The surface that this antibody Fv covers on its target, a Roadblock/LAMTOR2 domain-containing protein from Deinococcus, consists mainly of an arginine-rich helix near the C terminus, the loop leading into it and a stretch near the N terminus. Every statement about binding rests on a prediction, with structures and outcomes alike computed rather than measured.

The target sequence is: MIGPLLEVRGIRHAALLDADGHVVTSAGIGADQAAQLGVLVASARAVIASLRSATGASAWTELMLDVAGGPLLLTPHGDQVLLAAFDDVSSLGRVRFAVRRLLGKA

The starting design is: VH: QVQLQESGPGLVKPSQTLSLTCSFSGFSLTNPFYAVGWIRQPSGKGLEWLAHIKYDDKAGYNPSLKSRLTISKDTSKNQVSLKITSVTAADTAVYFCARINFSYLNLDSWGQGTLVTVSS VL: DIQMTQSTSSLSASVGDRVTITCRASQSTLEPLNWYQQKPGKAVKLLIYWDDRLQSGVPSRFSGSGSGTDYTLTISSLQQEDFATYFCQQEYKNSWTFGQGTKLEIK

Structure prediction before any mutation:
């Protein structure tokens, strides 16, 4: 299902994580490393909840992390989160559009 | 207000190197979400992408022309340059520079173009 | 690499007509499709980006749509200033590819 993301220039790997932080599926990454993404996404959910409370926002559409290991884009899909790891912040627009099209978002 | 303007020699003899400069204002190549690209159009024909250069000096080139193309930038002067070596009559075209907006993967502002004729 | 095909090179129409211009990609990708307008002696102008979003300053009579590999640009009521050449475009794997163009002429 998420395998087509690997055809997008700049994407290194991707994972879909459930509400409990378990890996539903992954592409371009092994099972042990994918499990670490569950921990990261759980932490991101906590930060998002705090920011929504502080800002009064009713929902979130994405979170981008620009970190030393390379940027990450997190996108909600129902109770799940799609994580895409990519090469450089200049690829953000390409990654965002690809995720939007893959998830069937308008 | 974003503006781009091409400058070039007008006339170039076959086998020489064509040098083009794009001068721009209203944005900077310190921004990772912008780049400058070159596109050409032979008379009565379509648009052909040539090259682009990003904030970090990484460049993309049209594979069919890559061996003849060199793109470079001077960020402090807001200028991007393109060189095309070993020109022939097939390189006669209007040359455009344009801003690439990586947030949307489009070419959102273009110069008016400069005609380059390759003739002996 | 991806190829963008605009099968109609020239189209004749009258002011007030509804005009549709088509573009076909050689394969389906996760990359956006854009539309540009070119008039003689003027800079090329972005019209539609991200398949169907209208660029700022572009009249609302222009719209974009697409499904799979097939995309269209529509002008709902053609105006005198709309006679121009229209190009579709995608970037794929660091290659920026344009369709051949469709020239819109006055009947």
């Amino acid at each position: 299902m998420i395998g087509p993301l690997l055809e997008v220039r700049g994407i290194r790997h991707a994972a879909l994580l459930d509400a409990d932080g378990h890996v539903v599926t992954s592409a371009g990454i092994g099972a042990d490393q994918a499990a670490q993404l569950g921990v990261l996404v759980a932490s991101a959910r906590a930060v998002i909840a705090s920011l929504r409370s502080a800002t009064g926002a009713s929902a979130w559409t994405e979170l981008m992390l620009d970190v030393a290991g390379g940027p990450l884009l997190l996108t909600p899909h129902g109770d799940q989160v799609l994580l895409a790891a990519f090469d450089d912040v200049s690829s953000l627009g390409r990654v965002r559009f690809a995720v939007r099209r893959l998830l069937g978002k308008a | 207000q974003v503006q781009l303007q091409e400058s070039g020699p007008g006339l170039v003899k076959p086998s020489q190197t064509l040098s083009l400069t794009c001068s721009f204002s209203g944005f900077s190549l310190t921004n990772p979400f912008y780049a400058v690209g070159w596109i050409r159009q032979p008379s009565g024909k379509g648009l052909e992408w040539l090259a682009h250069i990003k904030y970090d000096d990484k460049a993309g080139y049209n594979p069919s022309l890559k061996s003849r193309l060199t793109i470079s930038k001077d960020t402090s002067k807001n200028q991007v340059s393109l060189k095309i070596t070993s020109v022939t009559a097939a390189d006669t075209a209007v040359y455009f520079c344009a801003r690439i907006n990586f947030s949307y993967l489009n070419l959102d502002s273009w110069g008016q173009g400069t005609l380059v004729t390759v003739s002996s | 690499d991806i190829q963008m095909t605009q099968s109609t090179s020239s189209l004749s129409a009258s002011v007030g007509d509804r005009v549709t211009i088509t573009c076909r990609a050689s394969q389906s990708t996760l990359e956006p499709l854009n539309w540009y307008q070119q008039k003689p002696g003027k800079a090329v102008k972005l019209l539609i980006y991200w398949d169907d979003r209208l660029q700022s300053g572009v009249p609302s009579r222009f719209s974009g749509s697409g499904s799979g590999t097939d995309y269209t640009l529509t002008i709902s009521s053609l105006q005198q200033e709309d006679f121009a050449t229209y190009f579709c475009q995608q970037e794929y794997k660091n290659s920026w590819t344009f369709g051949q163009g469709t020239k819109l002429e006055i009947k």

Numbering is sequential along each chain. Binder residues carry VH or VL, and unmarked residues belong to the target. At the outset, the VH loops sit around Asp88, Val89 and Ser90, while the VL loops cover the helix from Arg94 onward and the N-terminal stretch.

In the first round, the mutation VH Phe102Ile makes the predicted hold on the target far looser. The phenylalanine, in CDR-H3, rests against Ser90, whereas the isoleucine variant cannot be placed reliably. A branched aliphatic side chain may be a poor substitute for the flat ring.

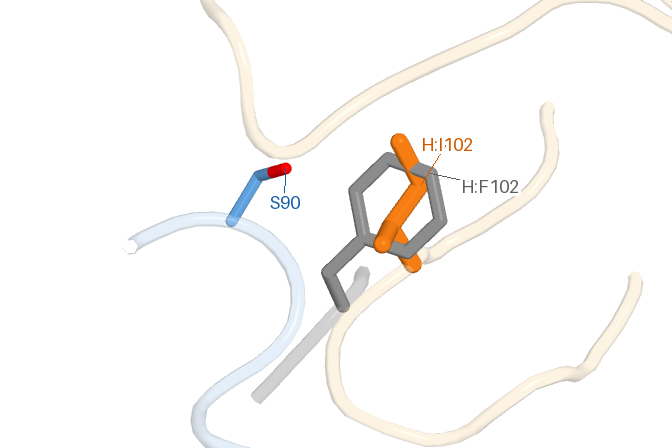
VH Phe102Ile beside Ser90, with the old side chain in gray, the new one in orange and the target in blue. In every panel, a dashed line is a polar contact in that particular model; only those that persist from model to model count as bonds in the text.

VL Glu31Tyr, in CDR-L1, appears inconsequential for predicted binding. Tyrosine preserves the glutamate's contact with Arg94 and its backbone hydrogen bond to Arg101, and also reaches Val8 and hydrogen-bonds to the Arg9 backbone. The added contacts bring no evident benefit, so glutamate stays.

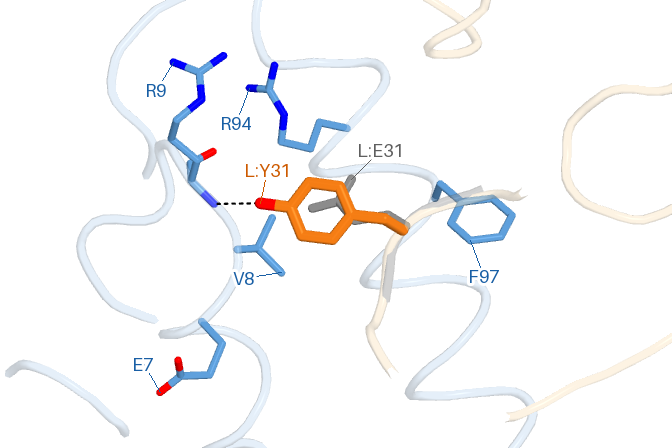
VL Glu31Tyr with Val8, Arg9 and Arg94.

VL Glu31Arg is expected to come out far behind the running best, still the starting design. No dependable bound structure emerges. The glutamate lies against Arg94 and near Arg101, so a positive charge here is plausibly repelled where neutral tyrosine is accepted.

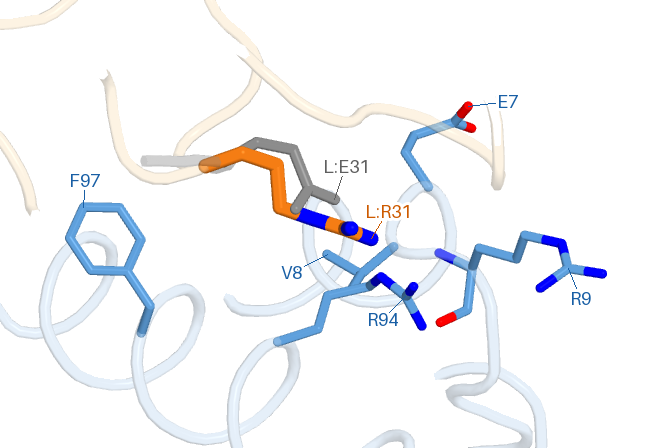
VL Glu31Arg laid onto the earlier pose, near Arg9, Arg94 and Phe97.

With VH Ser103Asn/VL Glu91Arg, the modelled hold is much looser, and the binder's placement is uncertain. The serine only grazes Gly93, but the CDR-L3 glutamate forms a salt bridge with Arg94. Reversing that charge is a likely cause, although the two mutations are not separated.

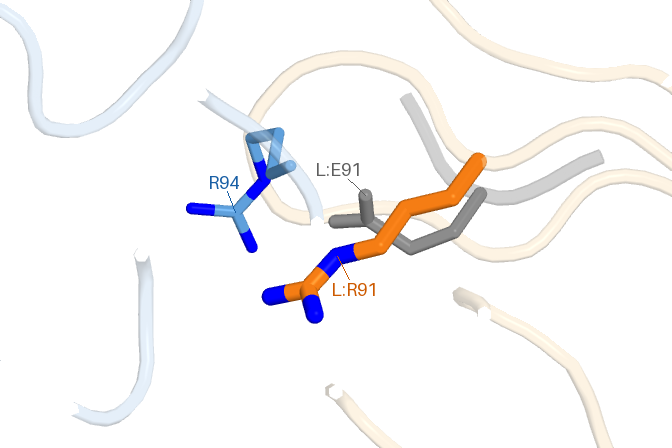
VL Glu91Arg beside Arg94.

VH Leu105Asn, in CDR-H3, appears beneficial to predicted binding and joins the running best. Both side chains lie against Arg94, but a polar amide may suit that charged neighbour better. Elsewhere, VL Trp50 gains contact with Gly93 and VL Lys93 with Glu7, while VH Pro32 leaves Val89 and the CDR-H2 hydrogen bonds to Asp88 and Ser90 disappear. This exchange does not by itself explain the gain.

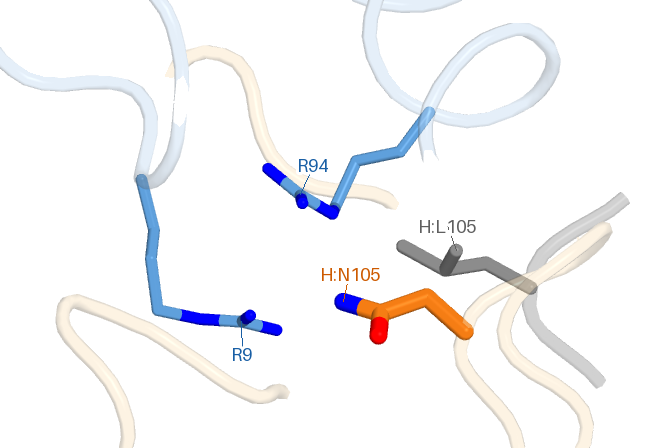
VH Leu105Asn with Arg9 and Arg94.

VH Phe102Asp/VL Glu31Arg is predicted to fall far behind the new running best, and yields no credible complex. The pair removes a ring that now only brushes Arg9 and Ser90, and again puts arginine beside Arg94. Since that arginine is already damaging alone, the aspartate's share is unknown.

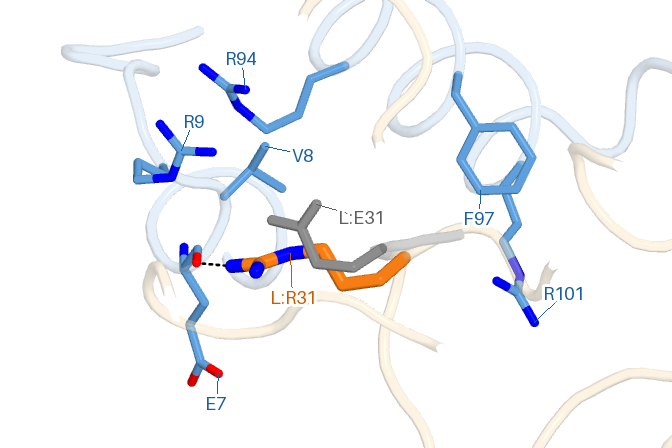
VL Glu31Arg with Arg9, Arg94 and Arg101.

VH Pro32Arg/VL Leu30Val makes the computed hold far tighter, and both mutations are carried forward. In CDR-H1, a proline that scarcely meets Ser90 becomes an arginine that forms a salt bridge with Asp66 and leans on Val89. In CDR-L1, leucine contacts Pro4, Leu5, Val8, Ala98, Arg101 and Leu102, whereas the shorter valine keeps only Val8.

The binder also shifts. VH Phe33 moves from Ser90 onto the hydrophobic Met64 and Leu92, and VH Lys54 pairs with Asp88, while VH Asn105 leaves Arg94 and VL Thr29 loses its backbone bond to Arg101. This round alone cannot divide the credit.

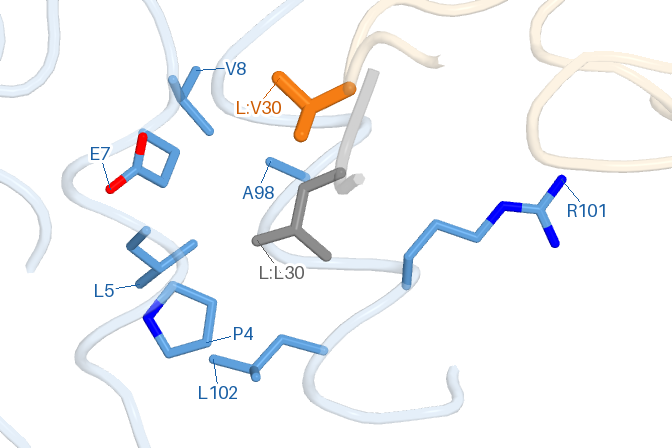
VL Leu30Val with Pro4, Leu5, Val8, Ala98, Arg101 and Leu102.

VH Phe102Leu appears strongly detrimental to predicted binding. In the shifted complex, the phenylalanine rests on Ser90 and makes a main-chain hydrogen bond with the Gly93 backbone. Leucine, like isoleucine, leaves the binding mode unresolved, suggesting that hydrophobicity alone is insufficient here.

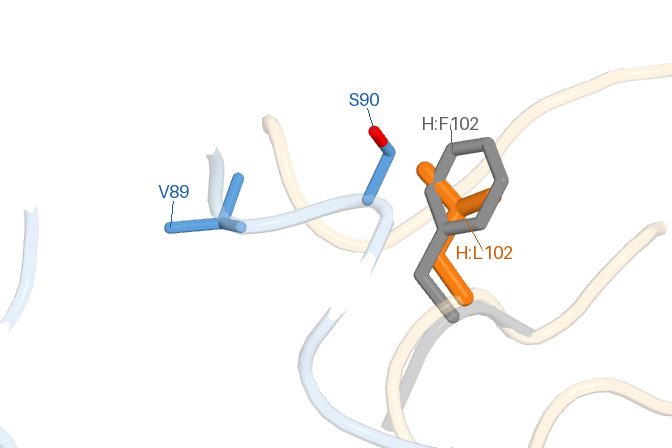
VH Phe102Leu laid onto the earlier pose, beside Val89 and Ser90.

The reversion VL Val30Leu is expected to finish far behind the running best. Leucine recovers its broad contacts, but the binder moves again, pulling VH Arg32 from Asp66 and VH Phe33 from Met64 and Leu92. The valine therefore matters, probably because its smaller size allows VH to seat more favorably.

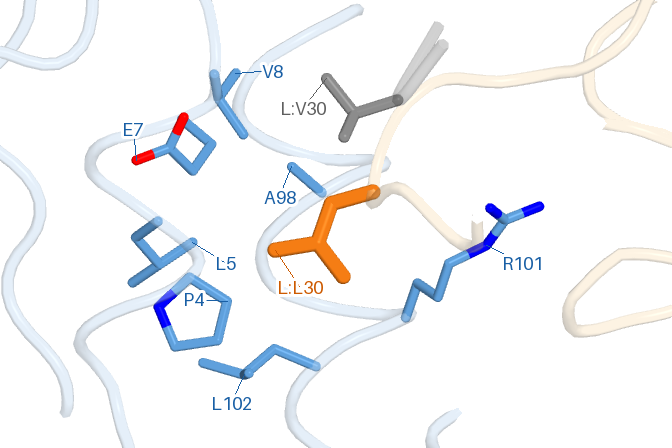
VL Val30Leu with Pro4, Leu5, Val8, Ala98, Arg101 and Leu102.

Under VH Lys54Gly/Tyr55Phe, in CDR-H2, the predicted hold is much looser. The lysine's salt bridge with Asp88 and contact with Ser90 vanish, as does the tyrosine's faint touch on Asp88, and neither replacement engages the target steadily. The lost charge pair is a plausible cause, though glycine's flexibility or the missing hydroxyl may contribute.

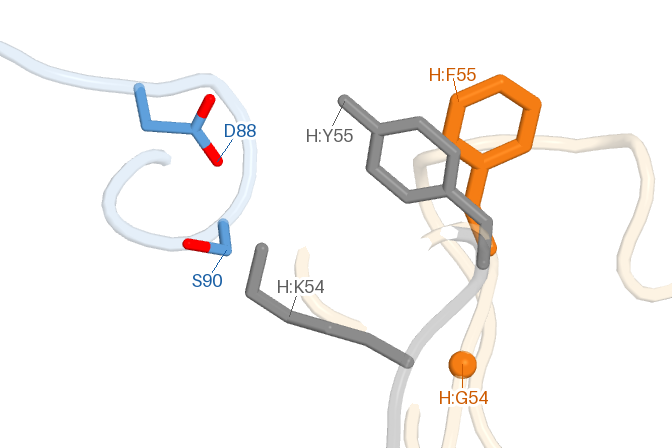
VH Lys54Gly/Tyr55Phe with Asp88 and Ser90.

VH Arg32Lys/Ser103Tyr appears highly detrimental to modelled binding. The lysine sits at Asp88 and Ser90 instead of Asp66 and Val89. The tyrosine, replacing a serine whose backbone bonds to Arg96, makes its own hydrogen bond there and presses against Leu92 and Gly93. Meanwhile VH Phe33 loses Met64 and Leu92, and VH Lys54 loses Asp88.

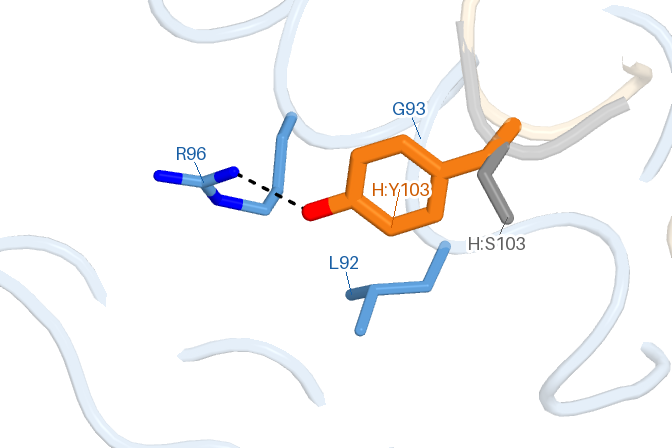
VH Ser103Tyr with Leu92, Gly93 and Arg96, the old binder laid onto the new pose.

VL Pro32Ser/Glu91Arg is predicted to trail the running best by a wide margin. Serine gives up the proline's packing against Phe97, and arginine exchanges the glutamate's salt bridges with Arg9 and Arg94 for a hydrogen bond to the Ser90 backbone. An acid again seems suited to VL position 91, although it is not changed alone.

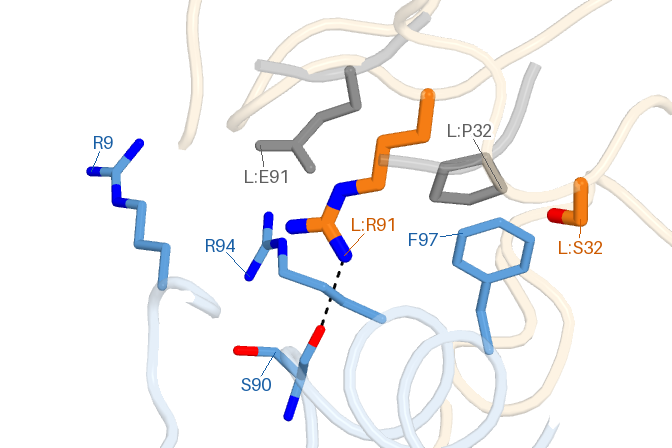
VL Pro32Ser/Glu91Arg with Arg9, Ser90, Arg94 and Phe97.

VH Arg32Lys alone leaves the computed hold neither tighter nor looser, and arginine is retained. Lysine preserves the Asp66 salt bridge and the Val89 contact, though VH Lys54 slips off Ser90. Either long cation apparently serves, which implicates the bulky VH Tyr103, alone or in combination, in the earlier paired loss.

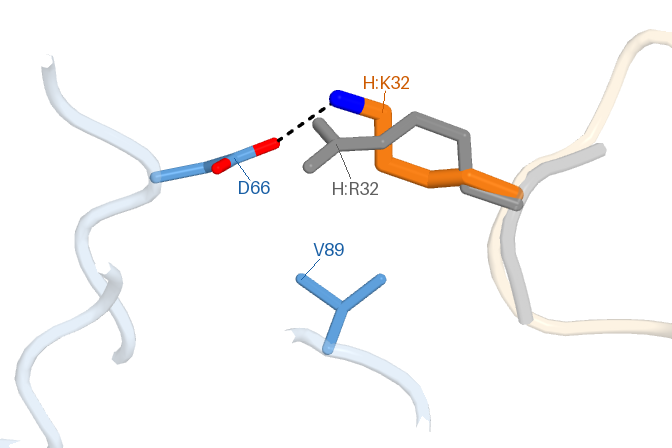
VH Arg32Lys with Asp66 and Val89.

VH Arg32Leu/Phe33Leu appears severely detrimental to predicted binding. VH Leu32 still meets Val89 but cannot pair with Asp66, while VH Leu33 loses Met64 and only skims Val89 and Leu92. VH Tyr104 also leaves Arg96, and a new salt bridge between VL Glu31 and Arg9 does not compensate. Charge and ring are removed together, so their costs cannot be separated.

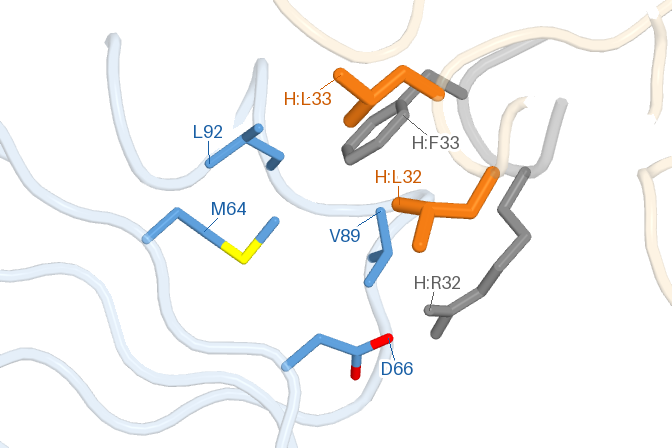
VH Arg32Leu/Phe33Leu with Met64, Asp66, Val89 and Leu92.

VH Phe102Ser/VL Pro32Val is expected to land far behind the running best. It replaces both the ring on Ser90 and the proline on Phe97, and no trustworthy arrangement is found. This agrees with the other nonaromatic replacements of VH Phe102, though the valine may add to the loss.

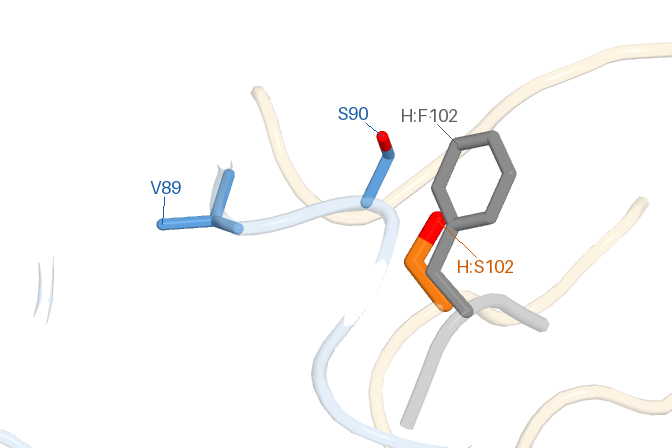
VH Phe102Ser with Val89 and Ser90.

With VL Glu31Asp/Arg53Val, the predicted hold is tighter, and the pair enters the running best. The shorter aspartate gives up close packing on Arg94, lightly touching it along with Arg9 and Phe97. In CDR-L2, valine removes a positive charge close to Arg100 and makes little contact itself. VL Val30 gains Glu7 and VL Trp50 hydrogen-bonds to the Gly93 backbone, while VH Lys54 leaves Ser90. Relief of repulsion is a reasonable explanation, but neither mutation is tested alone.

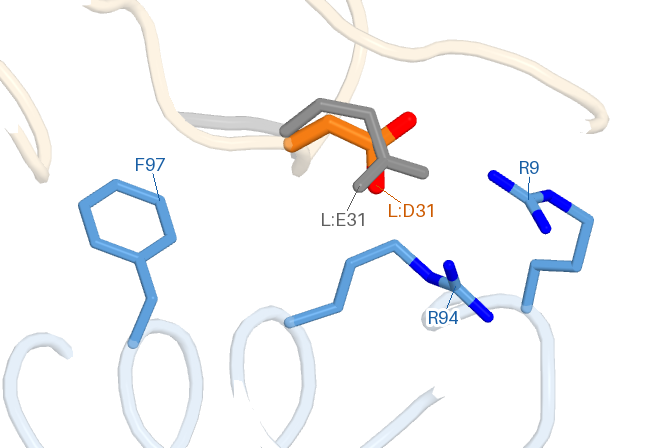
VL Glu31Asp with Arg9, Arg94 and Phe97.

VH Phe33Met/VL Tyr92Arg appears inconsequential for modelled binding and is not kept. Methionine holds Val89 and Leu92 without reaching Met64, so a flexible hydrophobic chain may do much of the ring's work. At VL position 92, either side chain has only glancing contact with Arg9.

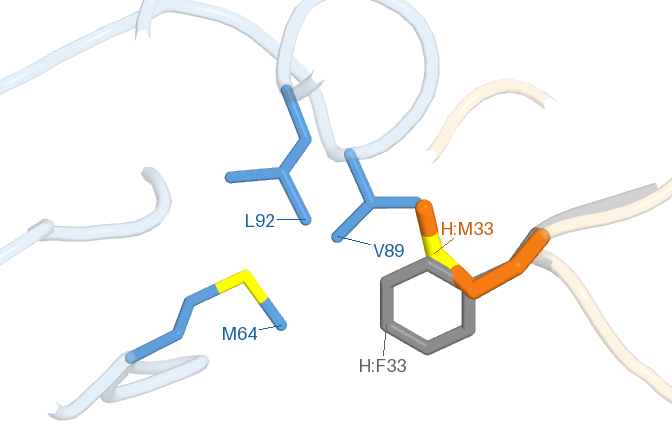
VH Phe33Met with Met64, Val89 and Leu92.

VH Phe102Tyr/Tyr104Thr is predicted to come out level with the running best, which stays unchanged. VH Tyr102 keeps both the Ser90 contact and the backbone bond with Gly93, supporting a preference for an aromatic ring. VH Thr104 has only marginal contact with Gly93 and Arg96, yet the lost packing on Arg96 carries no apparent net cost in this pair.

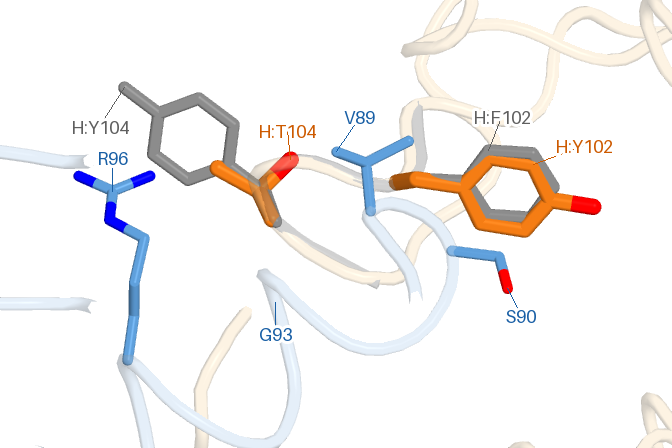
VH Phe102Tyr/Tyr104Thr with Ser90, Gly93 and Arg96.

The best design overall carries VH Pro32Arg/Leu105Asn and VL Leu30Val/Glu31Asp/Arg53Val. It is predicted to bind far better than the start, through a confidently modelled interface.

Its sequence is: VH: QVQLQESGPGLVKPSQTLSLTCSFSGFSLTNRFYAVGWIRQPSGKGLEWLAHIKYDDKAGYNPSLKSRLTISKDTSKNQVSLKITSVTAADTAVYFCARINFSYNNLDSWGQGTLVTVSS VL: DIQMTQSTSSLSASVGDRVTITCRASQSTVDPLNWYQQKPGKAVKLLIYWDDVLQSGVPSRFSGSGSGTDYTLTISSLQQEDFATYFCQQEYKNSWTFGQGTKLEIK

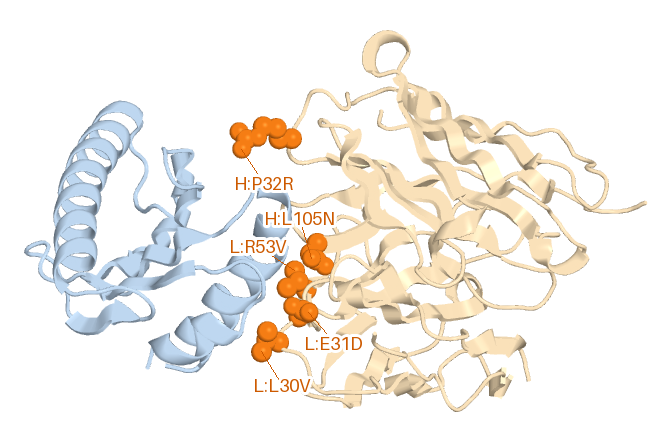
The final complex, with the target in pale blue, the binder in pale orange and side chains that differ from the start as orange spheres.

On the VH side, the predictions favor positive charges facing the target's acids: arginine or lysine at VH 32 for Asp66, and lysine at VH 54 for Asp88. They also favor phenylalanine, or perhaps methionine, at VH 33 over Val89 and Leu92, an aromatic ring at VH 102 against Ser90, a small residue at VH 103 and asparagine over leucine at VH 105.

On the VL side, they favor acids facing the target's arginines, with VL Glu91 pairing with Arg9 and Arg94 and VL Asp52 with Arg100, while VL Pro32 and VL Trp50 cover Phe97. They argue against nonaromatic residues at VH 102 and against arginine at VL 31, and probably at VL 53 and VL 91. At VL 30 they prefer compact valine to leucine, whose broader local packing appears to cost the VH contacts with Met64, Asp66 and Leu92.